# Mutating a minibinder against a rubrerythrin-domain protein

The binder covered a mostly helical surface toward the C-terminus of the target, a rubrerythrin diiron-binding domain-containing protein from Thermanaerosceptrum fracticalcis. Aromatic and methionine side chains lay there among charged ones, and the 71-residue minibinder set two helices against them. All structures and binding outcomes here were computed, and none was measured.

Target sequence: MLLVKLTNQTKGVLPKQHSFCQLVTLFHTKHIVYRDTIKEGVTMAHDRFTQLILESYFAEMQAHHHYMTMAQMAPTEEARHIMMMNAQDEHRHAEAFEKIYEELTGTEPRDTGMHMMPVNENMTFLDHVRMQLFDEYADFRKYKDMYLMTDNPEYRDTLFNAMHDEFRHAMLLTYLLN

Starting binder: MKKKKKKKKKKEFIEEMLEQFKLLDELQKYKRKYHSSKNPKSKKIRKIIDELLIIAMEEMDKFFEPFLELI

A script chose the mutations. Each candidate was built on the best design so far, called the baseline, and compared with it.

## Candidate 1: Y30W

Tyr30, in the binder's first helix, rested against target Leu14. The binder bearing Y30W was predicted to stick about as well as the baseline, and the mutation was dropped. Tryptophan found no lasting partner, suggesting that this contact with the target's N-terminal region mattered little.

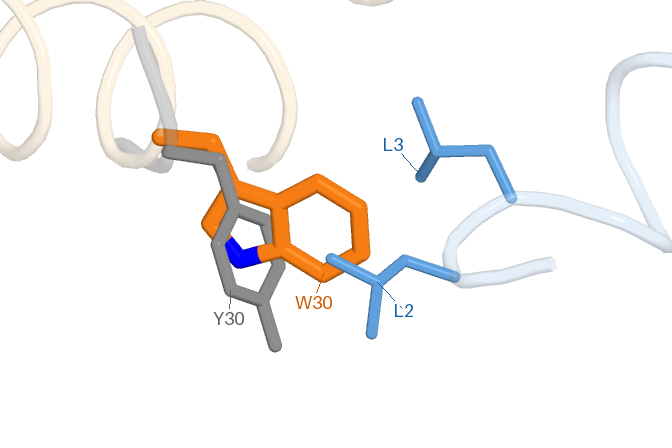
Y30W with target Leu2 and Leu3, showing the old side chain in gray, the new one in orange and target residues in blue. In every panel, a dashed line is a polar contact in that particular model; the text follows the consensus of the predictions, so the two can differ.

## Candidate 2: E58M

Glu58, in the binder's second helix, formed a salt bridge with target Lys144. E58M made no appreciable difference to modelled binding and was not kept. Methionine lay against target Tyr34, so new nonpolar contact may have offset the lost charge pair, or the pair may have been worth little.

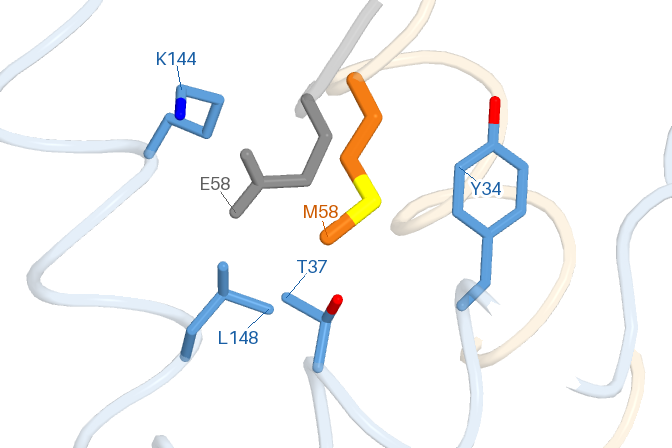
E58M with target Tyr34, Thr37, Lys144 and Leu148.

## Candidate 3: D25G

Binder Asp25, in the first helix, leaned on target His164. D25G strengthened predicted binding and entered the baseline. Glycine only grazed target Phe160 and His164, the binder shifted, and its Gln28 switched hydrogen-bond partners from target Asn161 to Asp157. Glycine usually costs helix stability, but removing the side chain may have let this helix settle more favorably.

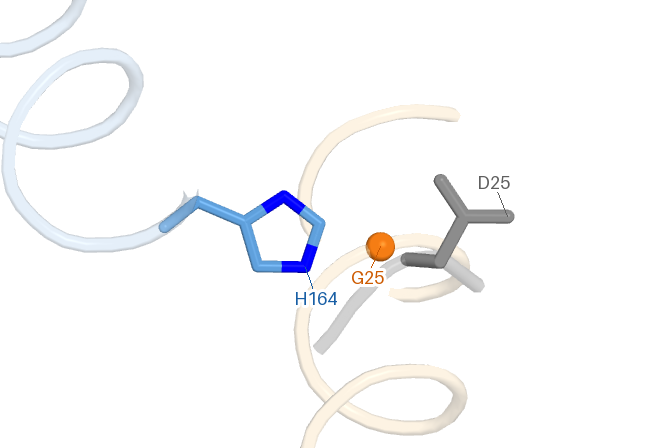
D25G with target His164.

## Candidate 4: F67V

Binder Phe67, late in the second helix, touched target Thr174. With F67V, the computed grip was about the same, so phenylalanine stayed. Valine met target Leu133 instead, and the binder moved, gaining contacts around target Tyr175 and Asn178 while losing one to Met171. These changes may have cancelled out.

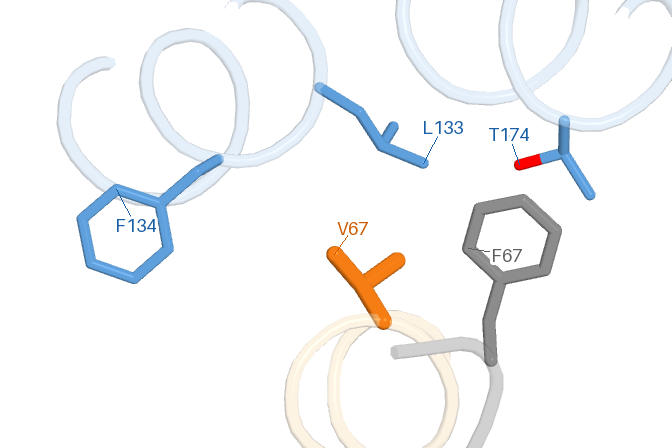
F67V with target Leu133, Phe134 and Thr174.

## Candidate 5: M60A

Binder Met60, in the second helix, pressed against target Phe140 and Phe167. The candidate bearing M60A was predicted to stick better than the baseline and replaced it. Alanine still reached Phe140, and binder Ile14 picked up target Tyr175. A methyl group probably fitted beside the aromatic rings more easily than a long, flexible chain.

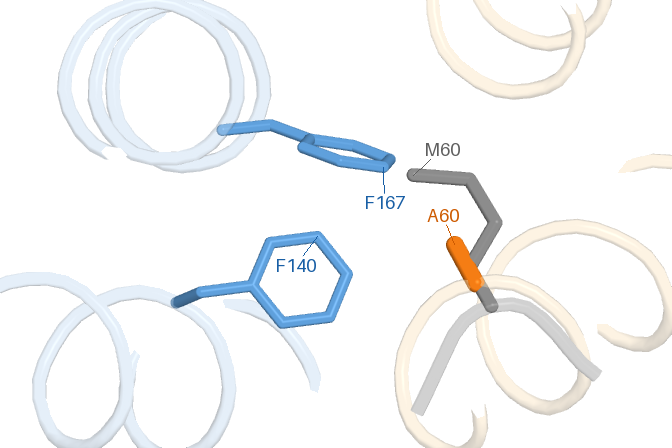
M60A with target Phe140 and Phe167.

## Candidate 6: I55E/E59K

Neither Ile55 nor Glu59, both in the binder's second helix, held a consistent target contact in the baseline. I55E/E59K made the candidate bind much the same in the model, and both mutations were dropped. The new side chains also stayed free of the target, which may explain why their charges mattered little.

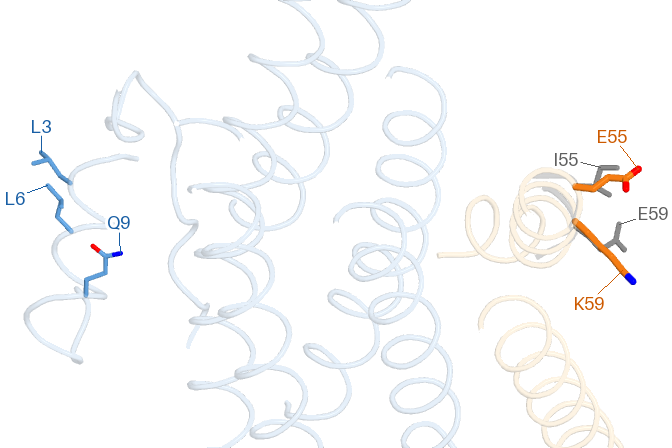
I55E/E59K with target Leu3, Leu6 and Gln9.

## Candidate 7: E59D

E59D shortened binder Glu59, which had no regular target partner, while preserving its charge. It left predicted binding essentially as it was and was not retained. Aspartate found no partner either, consistent with a position outside the working interface.

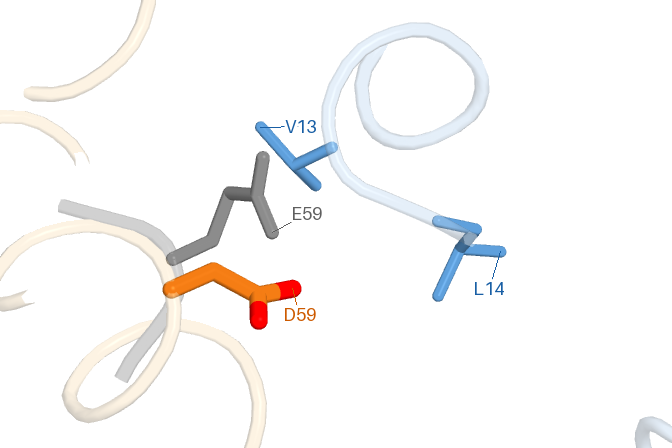
E59D with target Val13 and Leu14.

## Candidate 8: L53I

Binder Leu53, in the second helix, sat against target Phe160. With L53I, the binder was expected to grip better, and it became the baseline. Isoleucine kept that contact, while binder Ile54 gained target Tyr147 and binder Ile71 gained target Leu133. The latter contact had also appeared in the preceding two candidates without benefit. Branching nearer the backbone may instead have improved the fit around Phe160 and Tyr147.

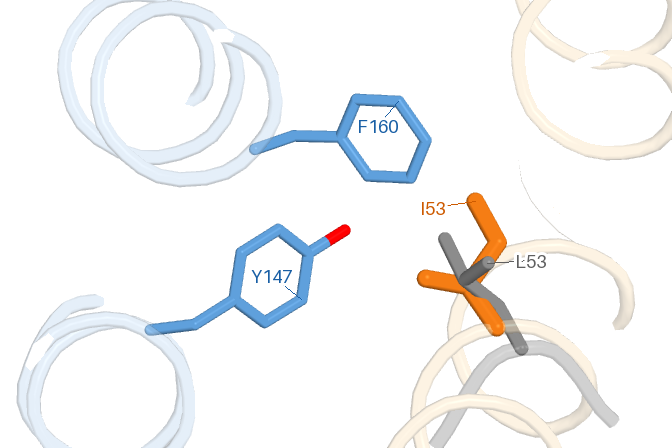
L53I with target Tyr147 and Phe160.

## Candidate 9: I14L

Binder Ile14, in the first helix, contacted target Thr174 and Tyr175. The binder bearing I14L was modelled as sticking about as well as the baseline, which stood. Leucine kept both partners and added target Met171, while binder Arg32 hydrogen-bonded to target Asn161. Either aliphatic shape seemed adequate, and the added contacts brought no evident advantage.

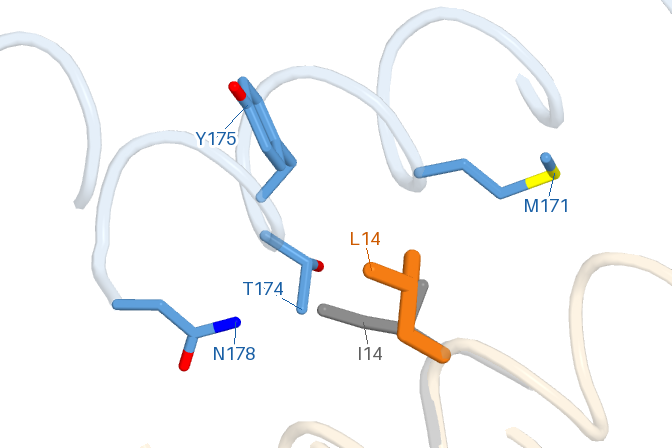
I14L with target Met171, Thr174, Tyr175 and Asn178.

## Candidate 10: R32M

In the baseline, binder Arg32 in the first helix had no persistent target contact. R32M made little difference to computed binding and was set aside. Methionine only brushed target Asp157, whose carboxylate probably offered little to a nonpolar side chain.

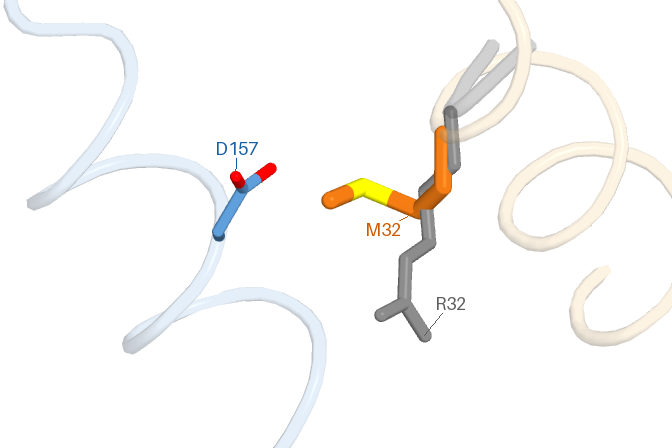
R32M with target Asp157.

## Candidate 11: S36D/F67L

Binder Ser36 sat in a loop without a stable target partner, while binder Phe67 now lay against target Leu133 and Thr174. S36D/F67L strengthened predicted binding, and both mutations were carried forward. Asp36 remained unengaged, and Leu67 kept both contacts. Binder Phe63 gained target Phe167, and binder Ile71 gained target Leu177. The smaller leucine may have let the helix end nestle closer, but neither mutation was tried alone, so the credit belonged to the pair.

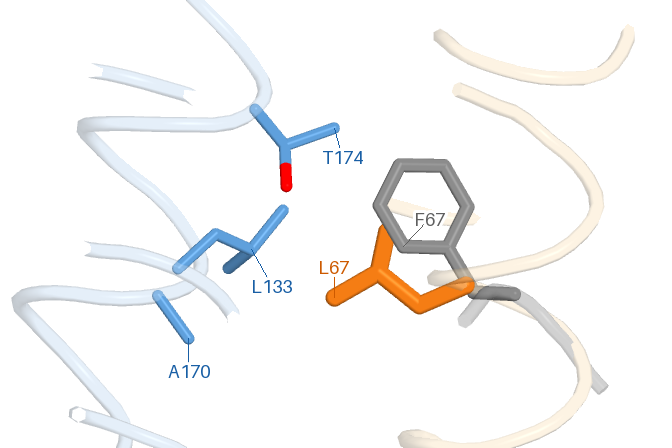
F67L with target Leu133, Ala170 and Thr174.

## Candidate 12: F21I/D61E

Phe21, in the binder's first helix, touched target His164, Phe167, Arg168 and Met171, with a backbone hydrogen bond to His164. Asp61, in its second, touched target Phe140 and formed salt bridges with Arg141 and Lys144. With F21I/D61E, the predicted grip was about the same, and the pair was not kept. Both replacements preserved these contacts, plausibly because one remained hydrophobic and the other acidic. Elsewhere, binder Ile14 gained target Met171, and binder Glu58 lost its bridge to Lys144.

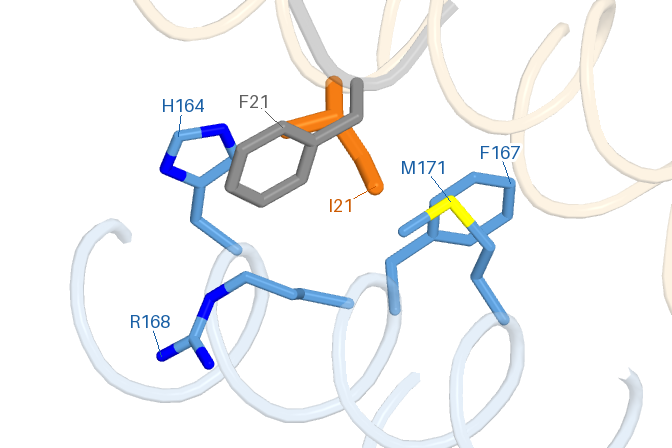
F21I with target His164, Phe167, Arg168 and Met171.

## Candidate 13: H35Y

Binder His35, at the end of the first helix, did not reliably reach the target. The candidate bearing H35Y was expected to stick about as well as the baseline and was dropped. Tyrosine skimmed target Pro153 and Asp157, probably burying too little of its ring to matter.

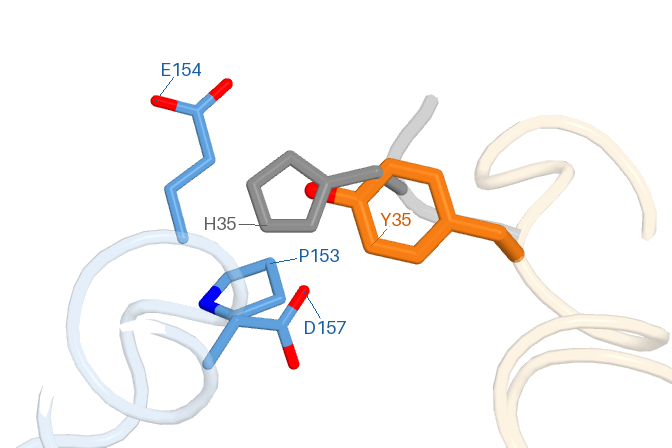
H35Y with target Pro153, Glu154 and Asp157.

## Candidate 14: H35Y/E58N

Binder His35 still lacked a partner, while binder Glu58 lay along target Lys144 in a salt bridge. H35Y/E58N made no clear difference to modelled binding, so the baseline held. Tyrosine again grazed target Asp157, and asparagine hydrogen-bonded to Lys144. Together with E58M, this suggested that position 58 did not need a negative charge.

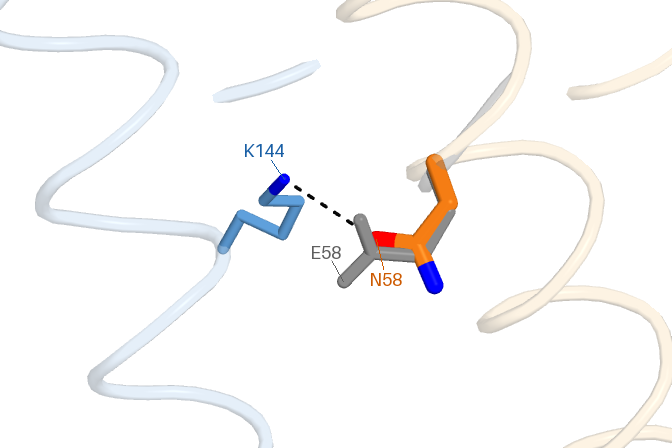
E58N with target Lys144.

## Candidate 15: R32M

R32M was tried on the updated baseline, where binder Arg32 lightly touched target Asp157. It left predicted binding about where it was and was not adopted. Methionine made a similarly faint contact, and binder Ile71 gained target Arg130. As before, position 32 seemed too peripheral to matter much.

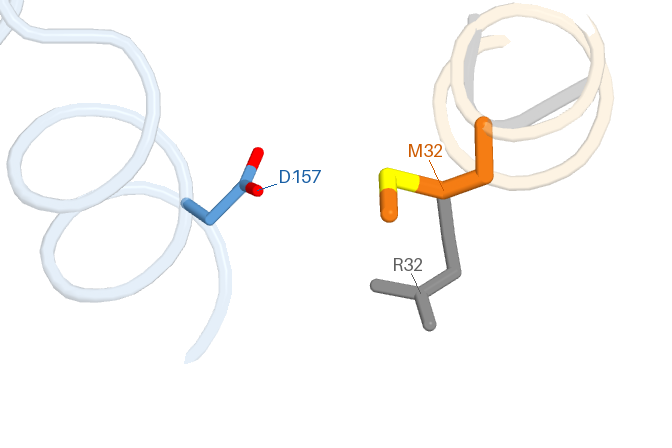
R32M with target Asp157.

## The resulting design

The best design carried D25G/S36D/L53I/M60A/F67L. It was predicted to bind far better than the starting binder, and its interface was modelled with confidence.

Final binder: MKKKKKKKKKKEFIEEMLEQFKLLGELQKYKRKYHDSKNPKSKKIRKIIDELIIIAMEEADKFFEPLLELI

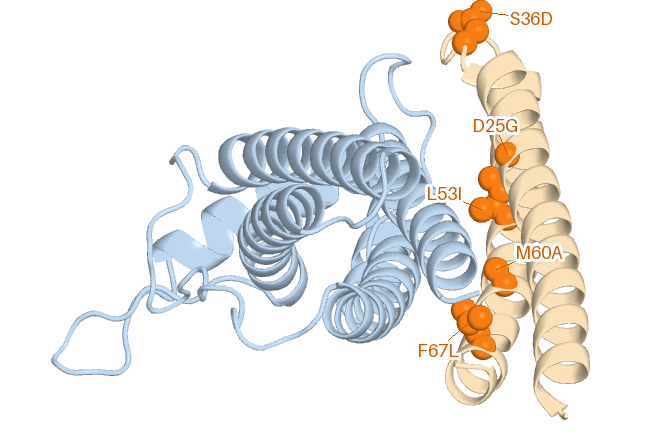
The whole final complex, with the target in pale blue, the binder in pale orange and side chains that differ from the start as orange spheres.

## What the predictions favored

The predictions favored a long hydrophobic face spanning both binder helices. Binder Met17, Phe21 and Phe64 gathered around target Phe167, while binder Leu24, Ile53, Ile54 and Met57 covered the patch formed by target Tyr147, Phe160 and Met163. At one end, binder Ile14, Leu67, Leu68 and Ile71 covered the region around target Leu133, Phe134 and Thr174.

Complementary charges bordered this face. Binder Lys31 paired with target Asp157, binder Asp50 with target Arg156, and binder Asp61 with target Arg141 and Lys144. These charges were never removed, so their value was inferred from contacts alone.

The predicted gains came with smaller or reshaped side chains: glycine at binder position 25, alanine at 60, isoleucine at 53, and leucine at 67 together with aspartate at 36. Shrinking was no general rule, since valine at 67 brought no gain, and changes at 30, 32, 35, 55, 58 and 59 offered little. For this target, the predictions favored keeping the nonpolar face and its bordering charges while avoiding excess bulk at binder position 25, opposite target His164, and at 60, opposite target Phe140 and Phe167.